Side-chain replacements in a nanobody against a DUF385 protein

The target is a DUF385 domain-containing protein from Pseudonocardiaceae.

Target sequence: MTTVTTAGRWVNKIAMPLVRKFSRWPSTTGRLGMAVLSYRGHRSGRHFSLVVGFHRTSDGIVIKVQLPDRKRWWRNFRHQRRAATLEVAGEQRTGDALATRDDQGHVHVHIDFD

Starting nanobody, numbered sequentially along the chain: QLQLQESGPGLVKPSETLSLTCTVSGGSVSNEKYAWGWIRQPPGKGLEWIGHIDYRGKAYYNPSLENRVTISVDTSKNQFSLKLSSVTAADTAVYYCARLDSYDNRIDHRGQGTLVTVSS

The predicted pose of the binder on its target:
């Protein structure tokens, strides 16, 4: 088992977590999972945590942002991939999140896990 | 200043019901800007959202727990509570009550947490 650090002065192996089946995650695409999403705001440097619903995809997970024009959190991921942590059923995974807006105005945040 | 304080037994026997109360001071459980929720952290693991209840009294539960969990509000005491039935050792965790903003579901305050051990 390997670890990865978020500190900047060395890369020890803090998170190489678990490329294994999470028993409490949804088993298939289409089921709604619930998680705590955490990230550092790129402008402020502040930590944020929020409760999100998500669906699994073949390559990671996706969050459909409800009422995206009234919400600010997804804008942290609008222009480039940025780190985020998803905690589900006491298990956590870190990945890179990117927000996209489709032709109908729906916003999705996609997370590819490390 | 807002404070959230968890209370309840620290030890629960398997198959019994875990019951916790969160006392809110410096704010109101009836405030429509907020929802009130429970989160837990099993030893050595990350956070797991359990559920929350909004100002209208509608509860939202993690699907993995929804058959066993009830969250309720007592506005006269400015408290909200968690009941988790049929507990096993897997339910051993630190339990936190939390305030969420109704807008983003952002966790903006948590209590200090209380350890609940499920053991014979």
């Amino acid at each position: 088992m390997t670890t990865v650090t978020t500190a900047g002065r060395w890369v020890n192996k803090i998170a190489m977590p678990l490329v294994r089946k999470f028993s409490r995650w949804p088993s298939t695409t289409g089921r709604l999972g619930m998680a705590v999403l955490s990230y550092r705001g790129h402008r402020s440097g502040r930590h944020f945590s929020l409760v999100v619903g998500f669906h699994r995809t073949s390559d990671g997970i996706v969050i459909k942002v409800q009422l995206p024009d009234r919400k600010r959190w997804w804008r942290n991921f609008r222009h480039q991939r940025r780190a985020a942590t998803l905690e589900v059923a006491g298990e956590q995974r870190t990945g890179d999140a990117l927000a996209t807006r489709d032709d109908q105005g729906h916003v999705h945040v996609h997370i590819d896990f490390d | 200043q807002l404070q959230l304080q968890e209370s309840g037994p620290g030890l629960v026997k398997p198959s019994e019901t875990l019951s916790l109360t969160c006392t809110v001071s410096g704010g109101s459980v009836s405030n429509e800007k907020y929802a009130w929720g429970w989160i837990r952290q099993p030893p050595g693991k990350g956070l797991e959202w359990i559920g929350h209840i909004d100002y209208r009294g509608k509860a939202y539960y993690n699907p993995s727990l929804e058959n066993r969990v009830t969250i309720s509000v007592d506005t006269s005491k400015n408290q909200f509570s968690l009941k988790l039935s049929s507990v096993t050792a897997a339910d051993t965790a630190v339990y936190y009550c939390a305030r969420l903003d109704s807008y983003d579901n952002r966790i903006d305050h948590r209590g200090q947490g209380t350890l609940v051990t499920v053991s014979s």

All structures and changes in binding described here are computed predictions, not measurements.

What does N105G/R106K do to the nanobody's CDR3 loop? Asn105 lies against the target's Val51 and shares a backbone hydrogen bond with it, while Arg106 only grazes the target's Phe48, Ser49 and Leu50. This variant is expected to be a much weaker binder than the starting design, which remains the parent, the design on which the next variant is built. No reliable binding pose emerges. Glycine may loosen the backbone pairing, but the effects of the two replacements cannot be separated.

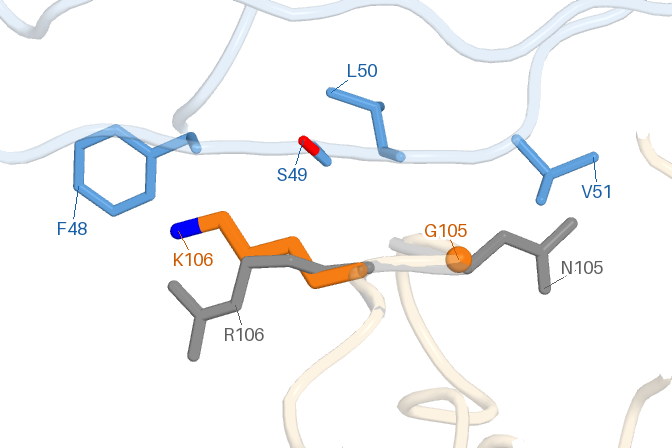
N105G/R106K laid onto the parent's pose, with old side chains in gray, new ones in orange and target residues Phe48, Ser49, Leu50 and Val51 in blue. In every panel, a dashed line is a polar contact in that particular model; some don't hold up in repeat predictions, and the text doesn't count them.

How does Y60K fare in CDR2, where Tyr60 has no consistent contact with the target? It is expected to give a weaker binder, and the parent is kept. The variant's placement is uncertain, and direct contacts do not explain the loss.

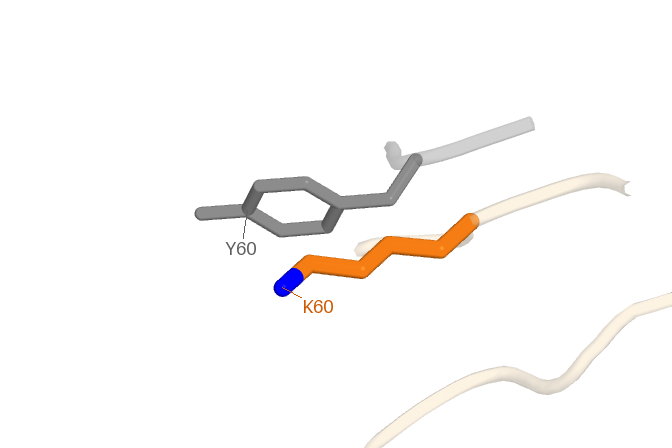
Y60K, with no target residue close enough to be drawn.

What about D104Q/R106S, which replaces Asp104, resting on the target's Trp73, along with the lightly engaged Arg106? A much weaker binder is expected, so neither replacement is kept. The complex cannot be modelled with confidence. Two charges disappear from the loop at once, and either replacement, or both, could be responsible.

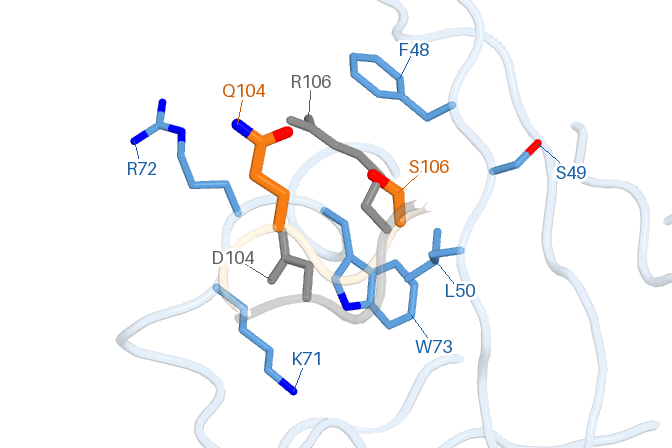
D104Q/R106S laid onto the parent's pose, near target residues Phe48 to Leu50 and Lys71 to Trp73.

What happens with R106L alone, where arginine brushes the target's Phe48, Ser49 and Leu50? The variant is expected to bind about as well as the parent, and Arg106 stays. Leucine settles against Phe48 and Leu50, as suits a nonpolar side chain. That packing may simply make up for whatever arginine contributes.

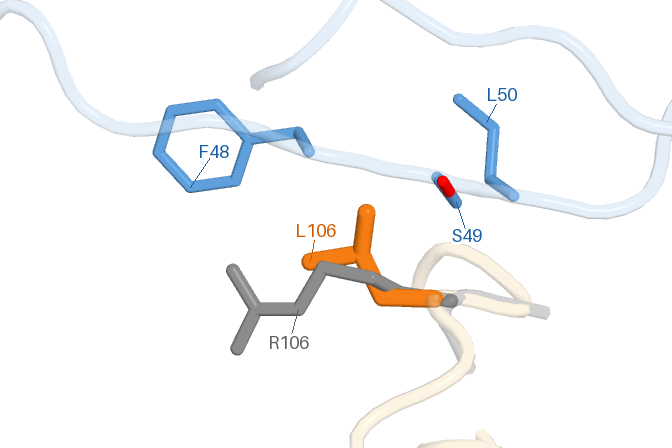
R106L beside target residues Phe48, Ser49 and Leu50.

And if R106D reverses the charge beside those same target residues? Now the expectation is a much weaker binder, and the variant is dropped. It has no dependable pose. Since leucine is tolerated, losing the positive charge is probably not the main problem. More likely, a short acidic side chain is poorly suited to the nonpolar surroundings of Phe48 and Leu50.

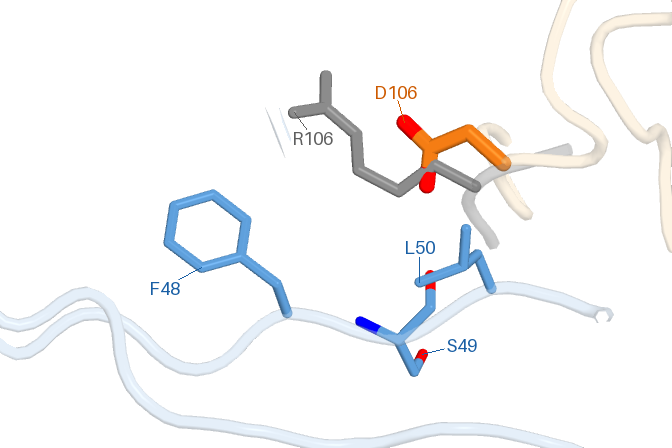
R106D beside target residues Phe48, Ser49 and Leu50.

What comes of D104E, which adds one carbon to the acidic side chain lying on the target's Trp73? This variant is expected to be a stronger binder and becomes the parent. The pose shifts, and Glu104 lies against both Lys71 and Trp73 of the target while hydrogen bonding to the Trp73 backbone. The extra length probably brings the carboxylate within reach of that backbone, in a positively charged patch that suits an acid.

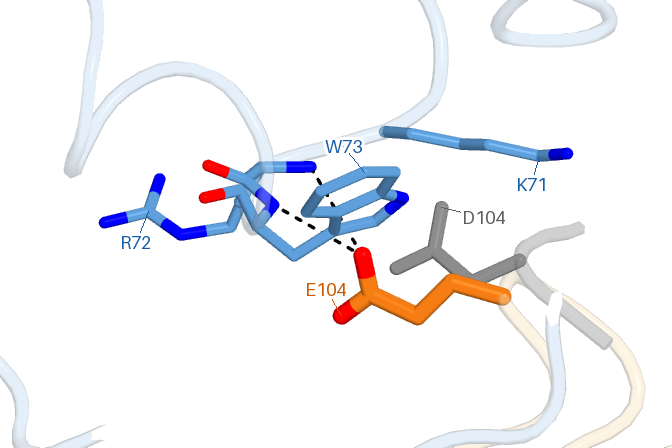
D104E with target residues Lys71, Arg72 and Trp73.

How does this parent respond to N105Y, given that Asn105 both rests on the target's Val51 and pairs with its backbone? Predicted binding is essentially unchanged, so Asn105 is retained. In a shifted pose, Tyr105 keeps the backbone hydrogen bond but gives up the packing. This suggests that the position works largely through its main chain.

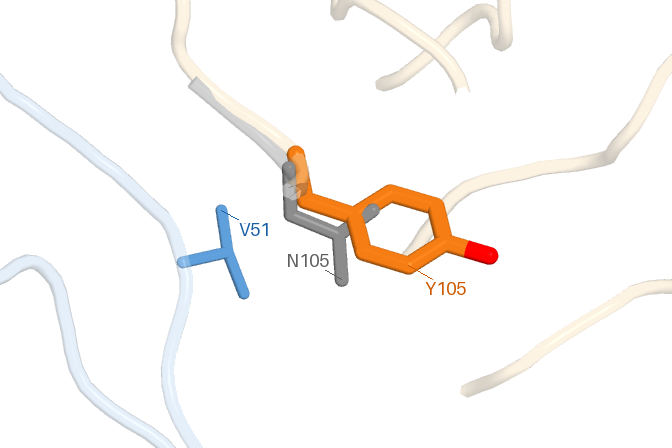
N105Y with target residue Val51.

What is the effect of I107D? In the parent, CDR3 residue Ile107 sits against the target's Trp10 and Ser49 and forms a backbone hydrogen bond with Ser49. The variant is expected to be a much weaker binder and is set aside. No convincing pose is found. A likely reason is the cost of partly burying a charge where a nonpolar side chain used to fit.

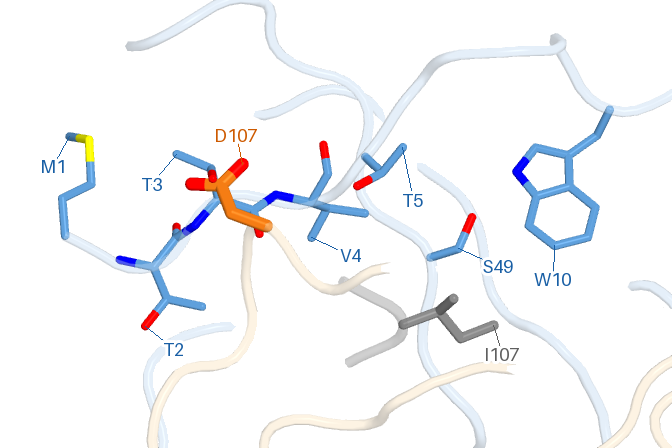
I107D laid onto the parent's pose, with target residues Met1 to Thr5, Trp10 and Ser49.

What if I107Y instead puts an aromatic ring where isoleucine meets the target's Trp10 and Ser49? This too is expected to be a much weaker binder, and Ile107 stays. Again the nanobody cannot be placed reliably. A largely nonpolar side chain is apparently not enough, and the ring may be too big or too flat for the space.

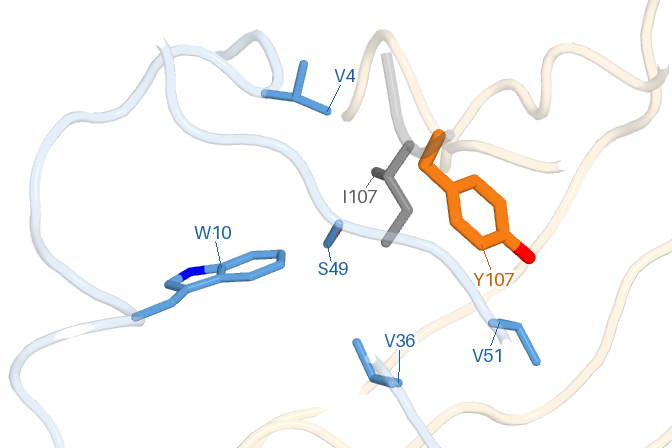
I107Y with target residues Val4, Trp10, Val36, Ser49 and Val51.

What does A35Y do in CDR1, where Ala35 makes no lasting contact with the target? The result is expected to be a stronger binder, and it becomes the parent, now carrying A35Y/D104E. Tyr35 makes no lasting contact either, but the pose moves and the nanobody's Asn105 gains a hydrogen bond to the backbone of the target's Val51. The benefit seems indirect, perhaps because the larger side chain supports CDR3.

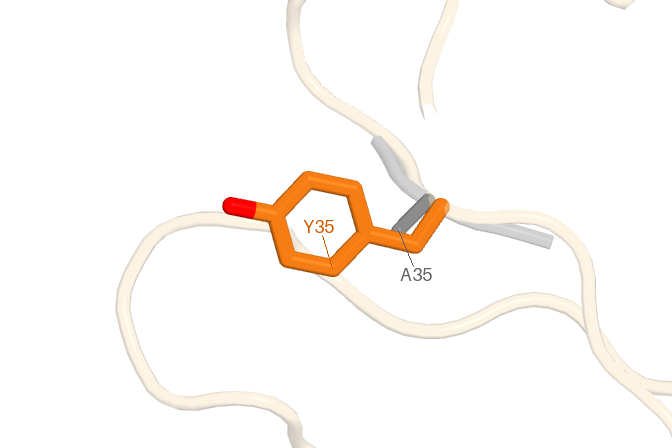
A35Y, with no target residue near enough to be shown.

How does I107V turn out, removing one carbon from a residue that now leans on the target's Val51 and pairs with the Ser49 backbone? Small as the replacement is, a much weaker binder is expected, and the parent stands. The pose shifts, and Val107 keeps the hydrogen bond but loses the Val51 contact. Together with the aspartate and tyrosine results, this points to a site that needs something close to isoleucine's size and shape.

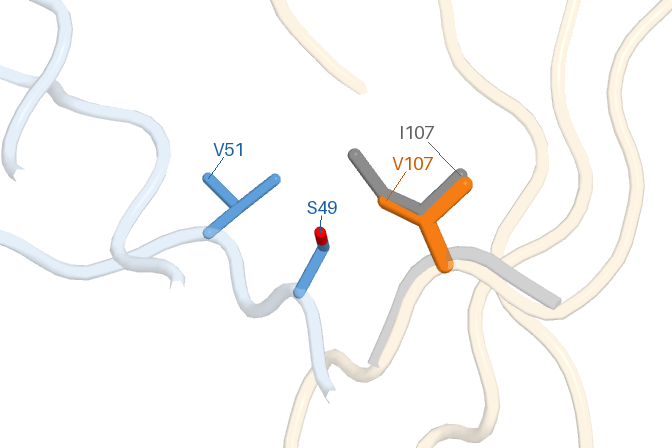
I107V with target residues Ser49 and Val51, the parent laid onto the variant's pose.

What follows from L100I/E104D? In CDR3, Leu100 rests on the target's Val51, while Glu104 lies against Lys71 and Trp73 and, in this parent, hydrogen bonds to the target backbone at both Arg72 and Trp73. The variant is expected to be a much weaker binder and is not kept. Ile100 only skims Val51, and Asp104 makes just glancing contact with Leu50, Lys71 and Trp73. The nanobody's Arg106 also loses the packing it has on the target's Leu50 in this parent, although Ile107 gains contact with the target's Val36. Both replaced positions loosen, so both may contribute.

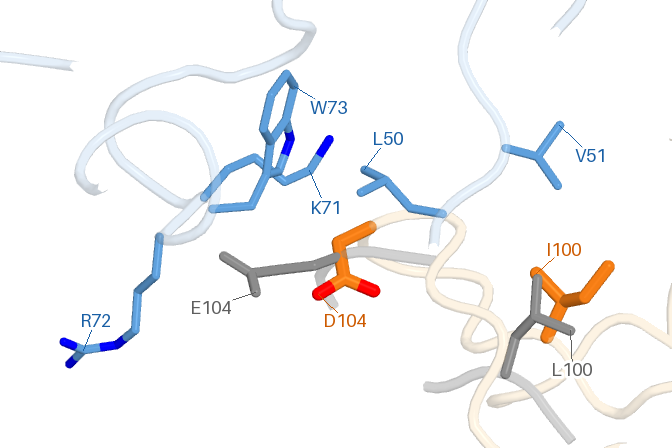
L100I/E104D with target residues Leu50, Val51, Lys71, Arg72 and Trp73.

What does E104F bring to the spot where glutamate meets the target's Lys71, Arg72 and Trp73? It is expected to make a much weaker binder, so Glu104 remains. There is no trustworthy pose to inspect. Phenylalanine could in principle stack on tryptophan, but its side chain offers neither a negative charge nor a hydrogen bond acceptor, and these probably matter more here.

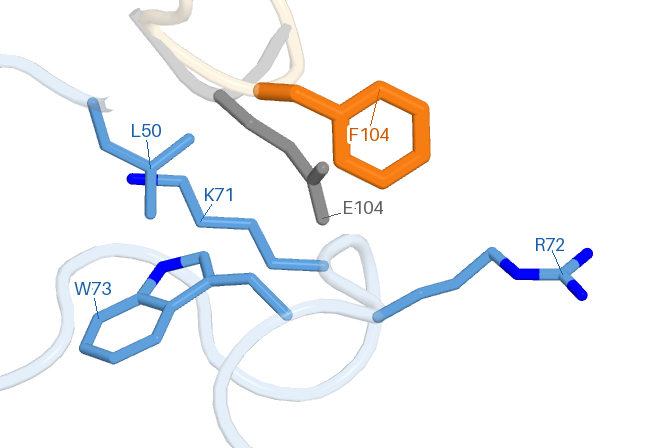
E104F laid onto the parent's pose, with target residues Leu50, Lys71, Arg72 and Trp73.

And E104P, which puts a rigid residue in place of that same hydrogen-bonding glutamate? Once more a much weaker binder is expected, and the parent is unchanged. The binding arrangement is left unresolved. Proline cannot reproduce glutamate's side-chain bonds, and it may also distort the loop just before Asn105 pairs with the target.

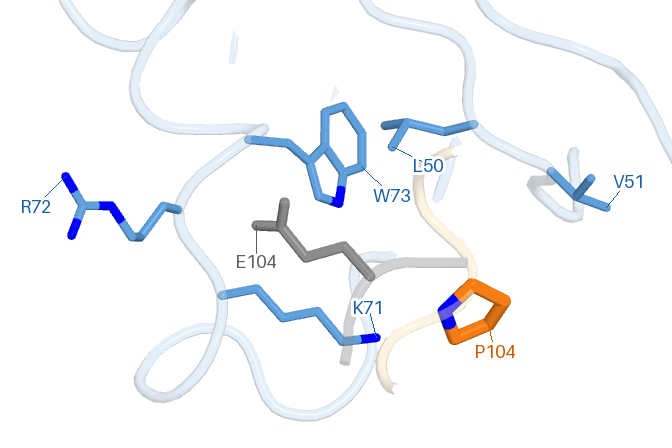
E104P laid onto the parent's pose, with target residues Leu50, Val51 and Lys71 to Trp73.

What happens with D54Y/Y103L? Asp54 in CDR2 has no regular target contact, whereas Tyr103 in CDR3 lies along the target's Arg70 and Lys71 and hydrogen bonds to the Arg70 backbone. This variant is expected to be a stronger binder, and both replacements pass into the parent. Tyr54 has no regular contact either, and Leu103 keeps the packing without the hydrogen bond. As the pose shifts, Arg106 eases away from the target's Phe48 and Leu50, and Ile107 from its Val51. These contacts do not explain the gain, and neither replacement can be credited alone.

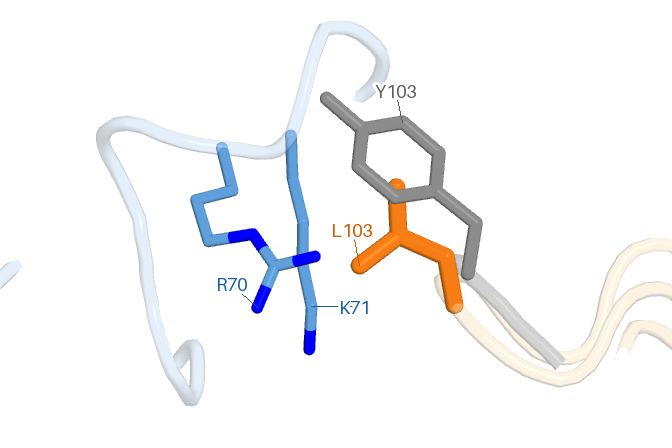
Y103L with target residues Arg70 and Lys71, the previous parent laid onto the variant's pose.

How does R106N fare, now that Arg106 again only grazes the target's Phe48, Ser49 and Leu50? The expectation is a weaker binder, so arginine is retained. Asparagine makes the same faint contacts in a shifted pose. Given the leucine and aspartate results on the starting design, the position may prefer a side chain with a substantial hydrocarbon portion over a short polar one.

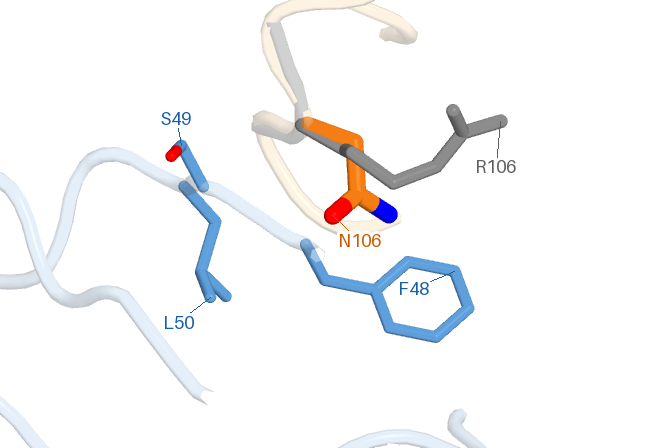
R106N with target residues Phe48, Ser49 and Leu50, the parent laid onto the variant's pose.

What about Y61Q in CDR2, where Tyr61 just reaches the target's Gly8? The variant is expected to be a comparable binder and is not carried forward. The pose moves, and Gln61 has no persistent target contact, which suggests that the light touch on Gly8 contributes little.

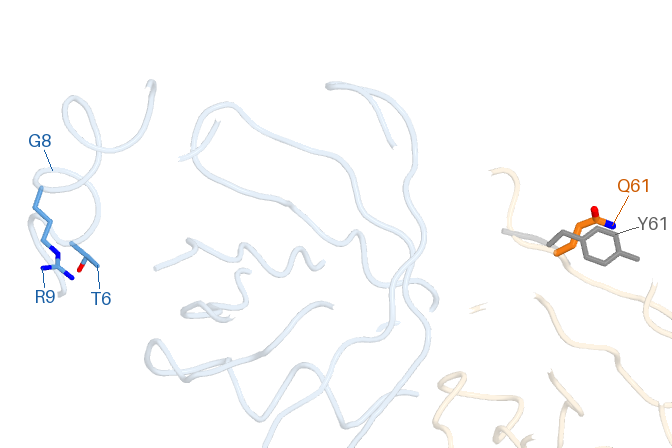
Y61Q with target residues Thr6, Gly8 and Arg9.

What does E104D do on its own, shortening the side chain that rests on the target's Lys71 and Trp73 and bonds to the backbone of Arg72 and Trp73? A weaker binder is expected, and Glu104 stays. In a shifted pose, Asp104 retains only the packing on Lys71, and the nanobody's Pro63 loses its contact with the target's Met34. Because the charge is unchanged, reach is the likely difference, in agreement with the earlier D104E result.

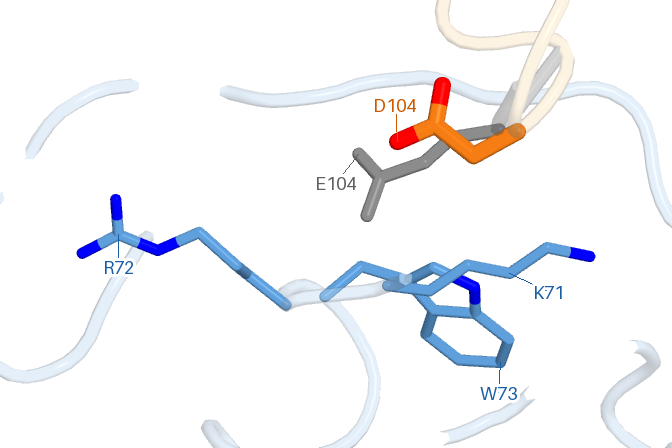
E104D with target residues Lys71, Arg72 and Trp73.

The best design overall carries A35Y/D54Y/Y103L/D104E. It is expected to be a much stronger binder than the starting nanobody, and its interface is predicted with confidence.

Final sequence: QLQLQESGPGLVKPSETLSLTCTVSGGSVSNEKYYWGWIRQPPGKGLEWIGHIYYRGKAYYNPSLENRVTISVDTSKNQFSLKLSSVTAADTAVYYCARLDSLENRIDHRGQGTLVTVSS

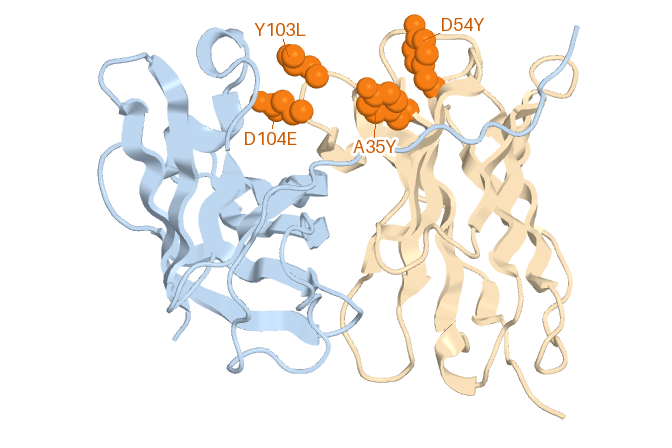
The whole final complex, with the target in pale blue, the nanobody in pale orange and the side chains that differ from the start as orange spheres.

Against this target, the predictions favor a CDR3 that pairs backbone to backbone, through Asn105 with the target's Val51 and through Ile107 with its Ser49. Around that pairing, Leu100 rests on the target's Val51 and Leu103 on its Arg70 and Lys71. The clearest preference is for glutamate at 104, an acid long enough to reach the target backbone at Arg72 and Trp73. Position 107 favors isoleucine over every alternative tried, 106 accepts arginine or leucine, and 105 accepts asparagine or tyrosine with its backbone bond intact.

The framework supplies a second modelled patch, with nanobody residues Lys45 to Trp49 and Pro63 meeting the target's Met34, Val36, Val51, Glu87, Ala89 and Gly90, although no variant tests it. Tyr35 is favored without steadily touching the target, while Tyr54 and Leu103 are supported only as a pair. The predictions argue against aspartate, phenylalanine or proline at 104, short polar or acidic residues at 106, aspartate, tyrosine or valine at 107, and lysine at 60.